A tryptophan carried on a β-strand is the most distinctive residue of this binding site, which belongs to a surface-adhesin protein E-like domain-containing protein from Neisseriales. The binder was a 64-residue minibinder whose two helices supplied most of the positions discussed here. Structures and binding changes alike came from computation, and no measurement has confirmed them.

Target sequence: MTRWSALAAALLAAPPALAADWLVYEAGEALELAIDRDAVWRENGLVHFVNQERFAERRYDKRYNVRYAIRRSEGWADCGRYRYQLVSSSYHSASGRTLYATLFPLQSYNRSWQPVYEGSVADAMLTRVCELGRSAPNKKSPTP

Starting binder sequence: EPEISKRQYLQVARYRVRQILKSFREDNPDSDSEEAREQARAMLRRLRDEARQFLGSGSSDFDF

Computed backbone of the complex, before any changes:
């Protein structure tokens, strides 16, 4: 009896589209931080990353008129100089639904590498990104 | 010399578009509503316009 129920449960329980491979690297009462392990790779001496900030209290961004619980930021880390540059941000509901997304102009940010201060949120992020990057694939691009 | 190339920028832009489309399909079972579709289209238009501004008007590499 249980073999068919187990097969049905396995099919229902294995929708990979419902879970991302988020590695939580800091969790507090106000903020949870995670890196998407499937989005870490090295290319041209830089480490690609996607970071997720989950806020306990919803935030409001007046520029985009968006109330959000999750912000995802995508960019490149220069682990040799311990700095990073964001290329894209997106804003999500608590359930993960995309509410707003934008790209940053590359010309504006090529000279605006973000410094990282010891003990900051960015320090925690970059420590983890660079740690993962040391063992990550060194390739031009993941599949489109 | 660690600079983000145009190719690396386009990879991020394409990845973001795919993630928006995936999220829209998966998180909105009632995605037939015109409001939800218009919101997704507006986001994709903004991303396209931002990428075009960076790459110039002749680029067709950014596919939605």
């Amino acid at each position: 009896m249980t073999r068919w129920s187990a097969l049905a449960a396995a099919l229902l329980a294995a929708p990979p589209a419902l879970a991302a491979d988020w590695l939580v690297y800091e969790a507090g009462e106000a903020l949870e931080l995670a890196i998407d392990r499937d989005a870490v790779w090295r290319e041209n001496g830089l480490v690609h990353f996607v970071n997720q900030e989950r806020f306990a209290e919803r935030r409001y961004d007046k520029r985009y008129n968006v109330r959000y619980a999750i912000r995802r930021s995508e960019g490149w880390a220069d682990c040799g100089r311990y700095r990073y540059q964001l290329v894209s941000s997106s804003y999500h509901s608590a359930s993960g639904r995309t509410l707003y997304a934008t790209l940053f102009p590359l010309q504006s940010y090529n000279r605006s590498w973000q410094p990282v201060y010891e003990g900051s949120v960015a320090d925690a992020m970059l420590t983890r990104v660079c740690e993962l990057g040391r063992s990550a694939p060194n390739k031009k691009s993941p599949t489109p | 010399e660690p600079e983000i190339s145009k190719r690396q920028y386009l990879q991020v832009a394409r990845y973001r578009v795919r993630q928006i489309l995936k999220s829209f399909r998966e998180d909105n079972p009632d995605s037939d509503s015109e409001e939800a579709r218009e919101q997704a289209r507006a986001m994709l238009r903004r991303l396209r316009d931002e990428a075009r501004q960076f790459l110039g008007s002749g680029s067709s590499d950014f596919d939605f």

That tryptophan is target Trp76. The strands around the site also hold target Trp41, Leu46, Val87, Tyr100 and Ala101, while acidic Glu43 and Glu74 and basic Arg97 and Arg111 add charge. A binder therefore meets greasy, aromatic and charged surface within one footprint. Each round below made one or two replacements in the running best, which at first was the starting design. No dependable pose was predicted for that design, so the earliest comparisons say little about contacts.

The first round made E50F, in the binder's second helix. The variant was a poorer predicted binder, and the starting design remained the running best. The replacement exchanged a negatively charged side chain for a large aromatic one. Neither version had a dependable pose, so the structures could not show what Glu50 had been doing or why Phe50 did less well.

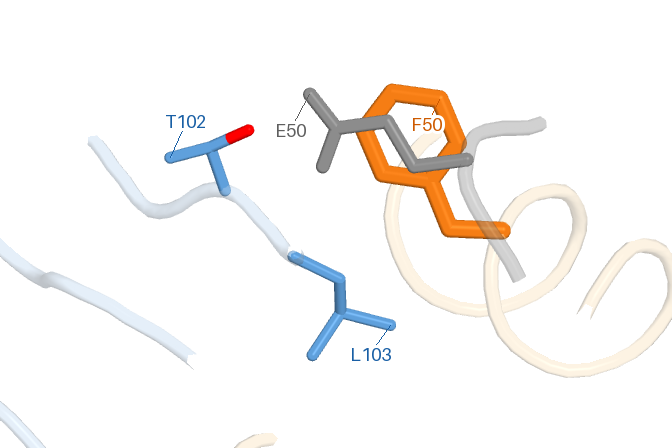
Close-up of E50F, with the old side chain in gray, the new one in orange and target residues Thr102 and Leu103 in blue. The close-ups each come from a single predicted structure, whose polar contacts are dashed; the text goes by what most predictions agree on, which may be fewer bonds.

The next round combined Y9F/L47F, one replacement in each helix. Together they made a poorer predicted binder, and neither was kept. Y9F removed only a hydroxyl group, whereas L47F put an aromatic ring in place of a branched aliphatic chain. With both changed at once and no reliable pose on either side, the loss could not be assigned to one of them.

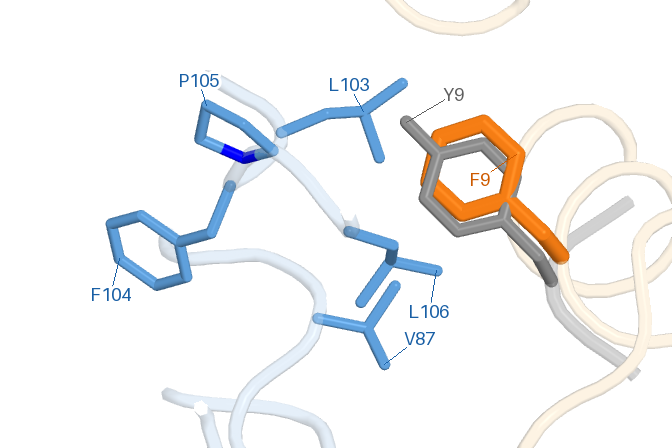
Close-up of Y9F, with target residues Val87, Leu103, Phe104, Pro105 and Leu106.

A51W then replaced a small alanine in the second helix with the largest natural side chain. This was a poorer predicted binder, so Ala51 stayed. The added bulk may have been hard to accommodate, but without a trustworthy pose before or after, that is only a possibility.

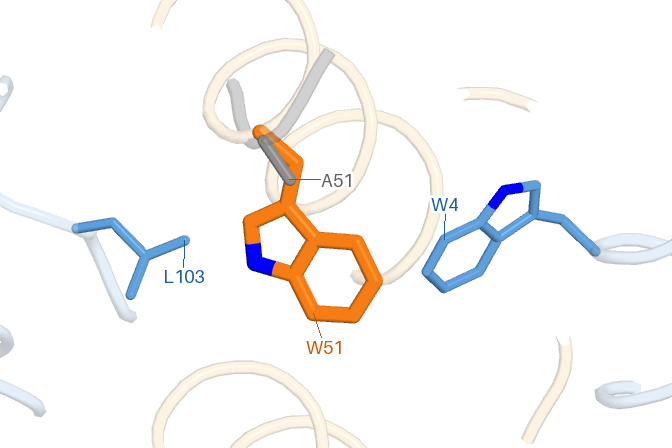
Close-up of A51W, with target residues Trp4 and Leu103.

In the following round the replacements were Y15N/M43F, again split between the helices. The pair was neither a better nor a poorer predicted binder by any clear margin, and the running best did not change. Y15N gave up an aromatic ring for a small polar group, while M43F introduced one. Opposing effects could have cancelled, but the contacts were too uncertain to tell.

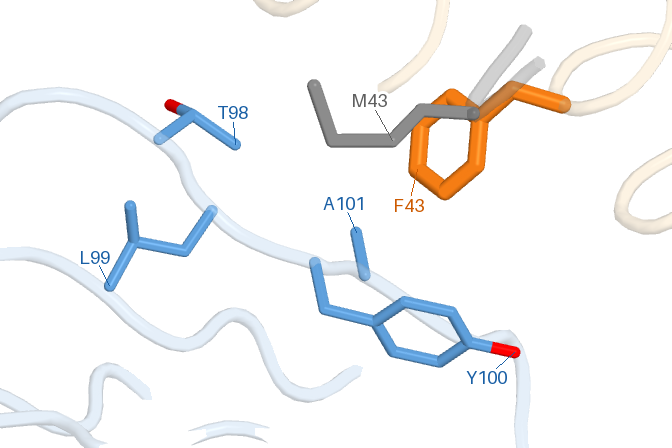
Close-up of M43F, with target residues Thr98, Leu99, Tyr100 and Ala101.

Y9F returned in the next round with a different partner, as Y9F/V12A in the first helix. The double variant was a better predicted binder and became the running best. Its pose showed binder Phe9 against target Leu103 and binder Ala12 against target Val87. Both new side chains are nonpolar, which plausibly suited these greasy partners. The credit belongs to the pair, since neither replacement was tested alone.

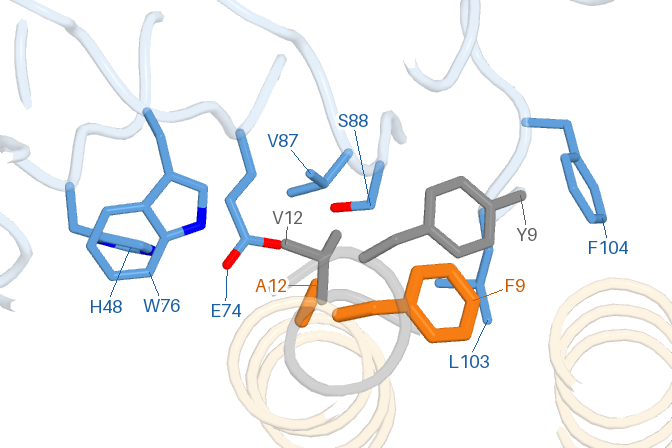
Close-up of Y9F/V12A, with target residues His48, Glu74, Trp76, Val87, Ser88, Leu103 and Phe104.

L21R/D27T came next, one near the end of the first helix and one in a loop. The result was about as good a predicted binder as before, so the pair was not carried forward. Binder Leu21 had touched target Ala8, Leu11 and Leu12, and Arg21 held no lasting target contact. Residue 27 stayed against target Arg97 as either Asp or Thr. Elsewhere, binder Arg7 lost its salt bridge with target Glu43, and binder Tyr15 lost its contact with target Glu74. The contacts do not explain why these losses made so little difference.

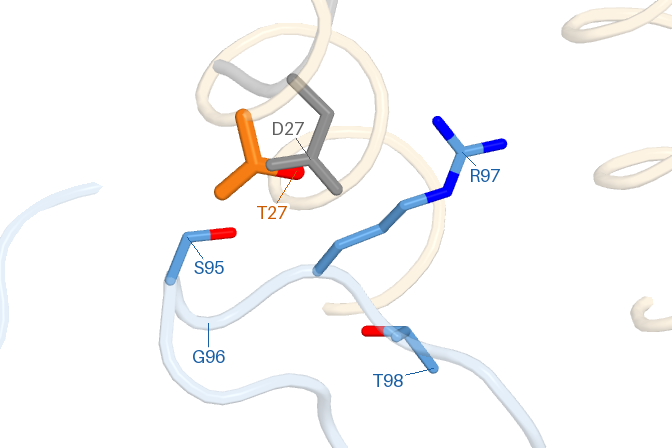
Close-up of D27T, with target residues Ser95, Gly96, Arg97 and Thr98.

I20H changed a greasy residue of the first helix to a polar, aromatic one. It was a much poorer predicted binder, and Ile20 was retained. Binder Ile20 had made only light contact with target Thr98 and Ala101, yet with His20 the dependable pose disappeared. A polar ring may suit this spot less than an aliphatic chain, though such slight contacts do not account for so large a drop.

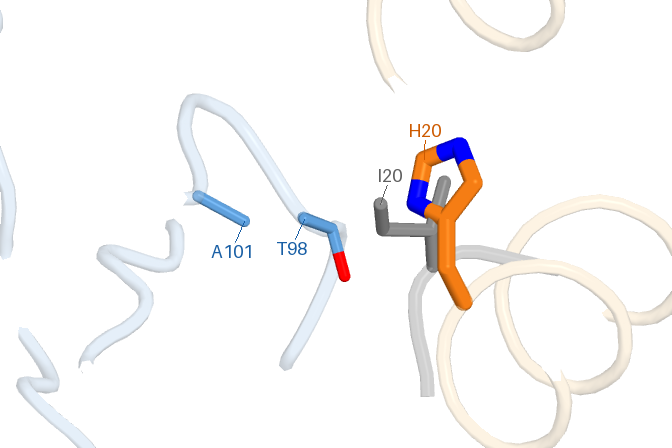
Close-up of I20H, with target residues Thr98 and Ala101.

The next replacement, F62S, lay in the binder's C-terminal loop. It left the design about equal as a predicted binder, and Phe62 stayed. Phe62 had rested against target Trp4, and Ser62, much smaller and more polar, had no stable target contact. That aromatic contact probably contributed little to the prediction.

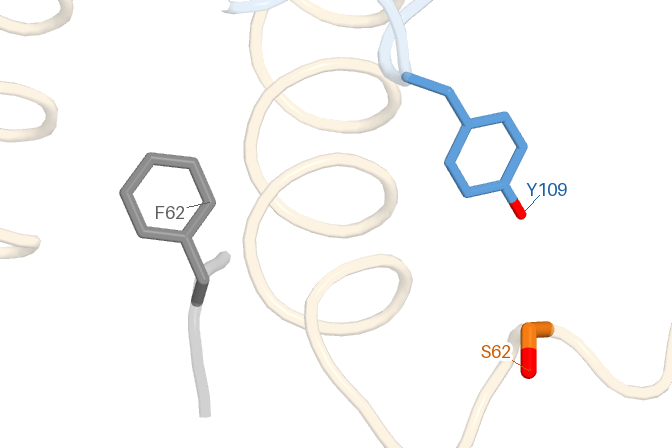
Close-up of F62S, with target residue Tyr109.

L47R placed a positive charge in the middle of the second helix. This was a much poorer predicted binder, and Leu47 was kept. Binder Leu47 had been in contact with target Ala101, Thr102 and Leu103; with Arg47, no dependable pose remained. A long charged side chain was probably a bad match for a largely nonpolar patch.

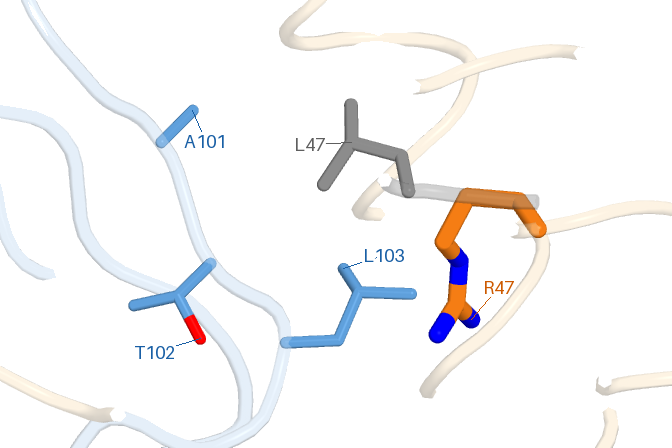
Close-up of L47R, with target residues Ala101, Thr102 and Leu103.

Position 50 was then revisited with E50T. The variant was a poorer predicted binder, so Glu50 stayed in the running best. A pose was now available for the parent: binder Glu50 hydrogen-bonded to target Thr102 and to the backbone of target Leu103, and it also touched Thr102, Leu103 and Phe104. The Thr50 version had no reliable pose. Threonine is shorter and uncharged, so it may have been unable to replace those interactions.

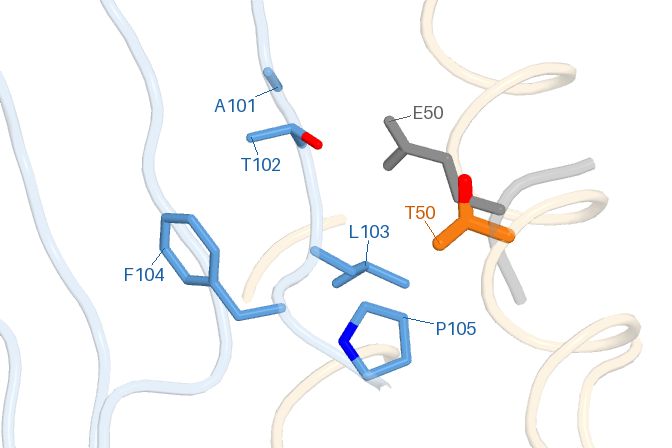
Close-up of E50T, with target residues Ala101, Thr102, Leu103, Phe104 and Pro105.

R16L exchanged a charged side chain in the first helix for a greasy one. This was a better predicted binder and became the running best. Binder Arg16 had hydrogen-bonded to target Ser88, Ser90 and the backbone of Arg72, with further contact along Ser88, Ser89 and Ser90. Leu16 instead met target Ser88, Ala101, Thr102 and Leu103 as the whole pose shifted. Binder Gln19 gained a backbone hydrogen bond to target Thr98, Ile20 settled against Thr98, and Phe54 reached Leu103, while Glu50 lost its contact with Leu103's side chain. Greasy contact with Ala101 and Leu103 plausibly outweighed the lost polar bonds, although the shift makes the cause hard to isolate.

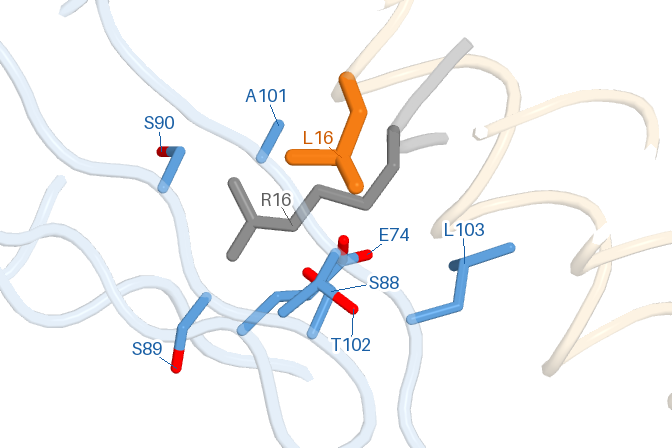
Close-up of R16L, with target residues Glu74, Ser88, Ser89, Ser90, Ala101, Thr102 and Leu103.

E50F was then repeated in this new background. It was again a poorer predicted binder, and Glu50 remained. Here the poses were informative: Glu50's hydrogen bonds to target Thr102 and to the backbone of target Leu103 were gone, and Phe50 lay against Leu103 instead. Binder Phe54 lost its own contact with Leu103. The greasy contact gained probably did not repay the polar ones given up.

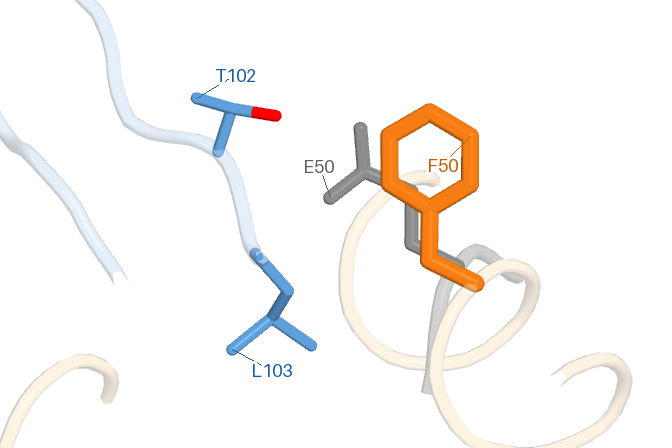
Close-up of E50F in the later background, with target residues Thr102 and Leu103.

F54Y, farther along the second helix, added a single hydroxyl group. The variant was a better predicted binder and became the running best. Both Phe54 and Tyr54 touched target Leu103, Phe104 and Pro105, and no new hydrogen bond appeared. The contact list therefore does not explain the gain.

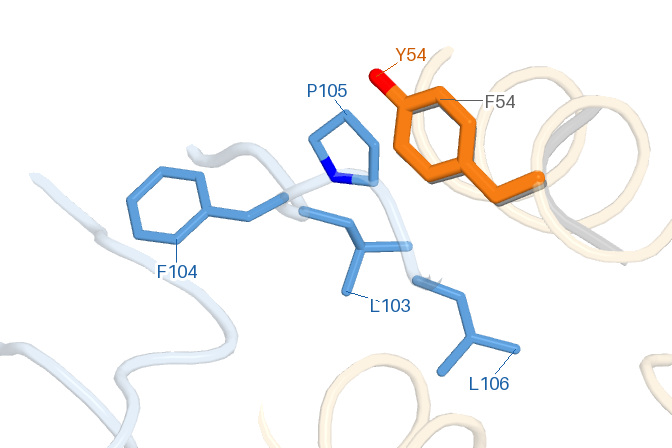
Close-up of F54Y, with target residues Leu103, Phe104, Pro105 and Leu106.

S23E put a longer, negatively charged side chain at the end of the first helix. It was a better predicted binder and replaced the running best. Binder Ser23 had touched target Arg97 and hydrogen-bonded to the backbone of target Thr98. Glu23 kept both interactions and added contact and a hydrogen bond with Thr98 itself. Its charge, opposite to that of Arg97, plausibly helped. The pose also shifted: binder Ile4 and Gln8 gained backbone hydrogen bonds to target Gln85 and Trp76, and Gln8 reached Leu46. In exchange, Pro2 left Leu46, Gln8 left Glu43's side chain, and the salt bridge between binder Arg7 and target Glu43 was lost.

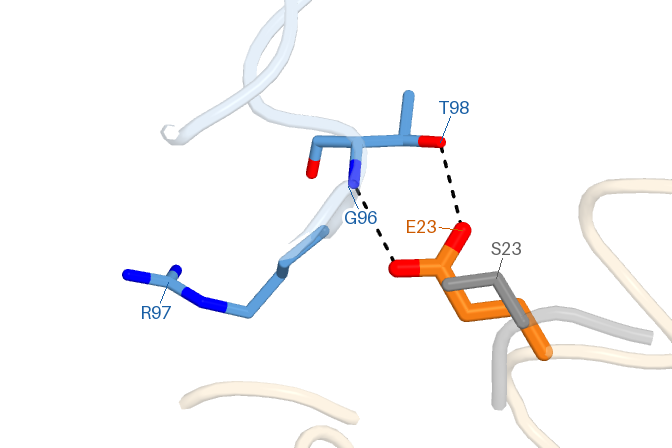
Close-up of S23E, with target residues Gly96, Arg97 and Thr98.

R7E reversed the charge at a first-helix position. It was neither a clearly better nor a clearly poorer predicted binder, and Arg7 stayed. Arg7 had rested on target Pro142, and Glu7 had no lasting target contact. With the salt bridge to Glu43 already absent, there was probably little left here to lose.

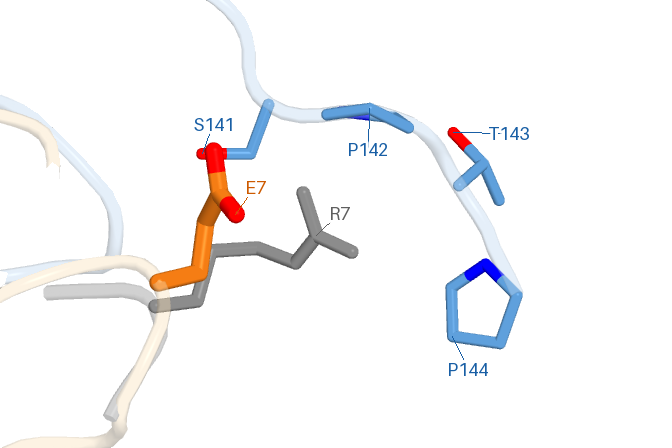
Close-up of R7E, with target residues Ser141, Pro142, Thr143 and Pro144.

R7K/L47I made two conservative replacements, one in each helix. The pair was about equal to its parent as a predicted binder, so neither was adopted. Lys7 did not keep the contact with target Pro142, and Ile47 held on to Leu103 but lost Ala101 and Thr102. Binder Glu23 also lost its contact with target Arg97. Why these losses left the prediction level is not clear from the contacts.

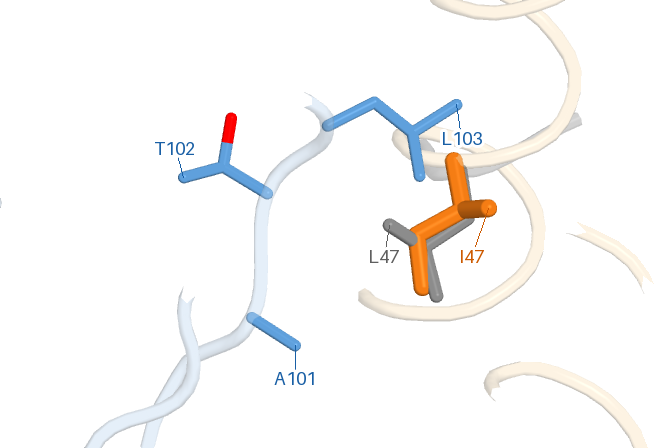
Close-up of L47I, with target residues Ala101, Thr102 and Leu103.

The overall best design was therefore the one that S23E produced, carrying Y9F, V12A, R16L, S23E and F54Y. It was a far better predicted binder than the starting design, with a confidently predicted interface.

Final binder sequence: EPEISKRQFLQAARYLVRQILKEFREDNPDSDSEEAREQARAMLRRLRDEARQYLGSGSSDFDF

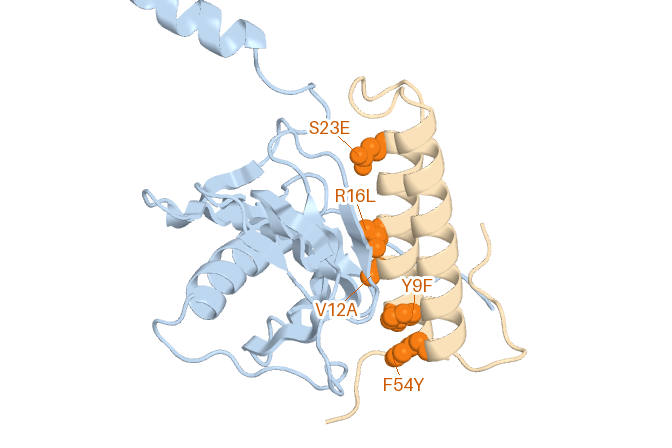
The whole final complex, with the target in pale blue, the binder in pale orange and the side chains that differ from the start as orange spheres.

For this target, the predictions favor a first helix that presents small or greasy side chains to the strands. In the final pose, binder Phe9 met target Val87 and Leu103, and Ala12 met Glu74, Trp76 and Val87; their benefit was seen only as a pair. Leucine was preferred to arginine at position 16, and isoleucine to histidine at position 20. At position 23, glutamate was favored over serine, beside target Arg97 and Thr98.

On the second helix, position 47 wants an aliphatic side chain against target Ala101, Thr102 and Leu103. Arginine was strongly disfavored there, while isoleucine was tolerated alongside R7K. Position 50 wants glutamate, whose hydrogen bonds to Thr102 and the backbone of Leu103 were not replaced by phenylalanine or threonine. Tyrosine was favored at position 54, for reasons the contacts leave open; in the final pose it lay against target Arg111. Positions 7 and 62 appeared more forgiving. The main things to avoid are charge in the greasy patch around Ala101 and Leu103, and the loss of Glu50's polar contacts beside it.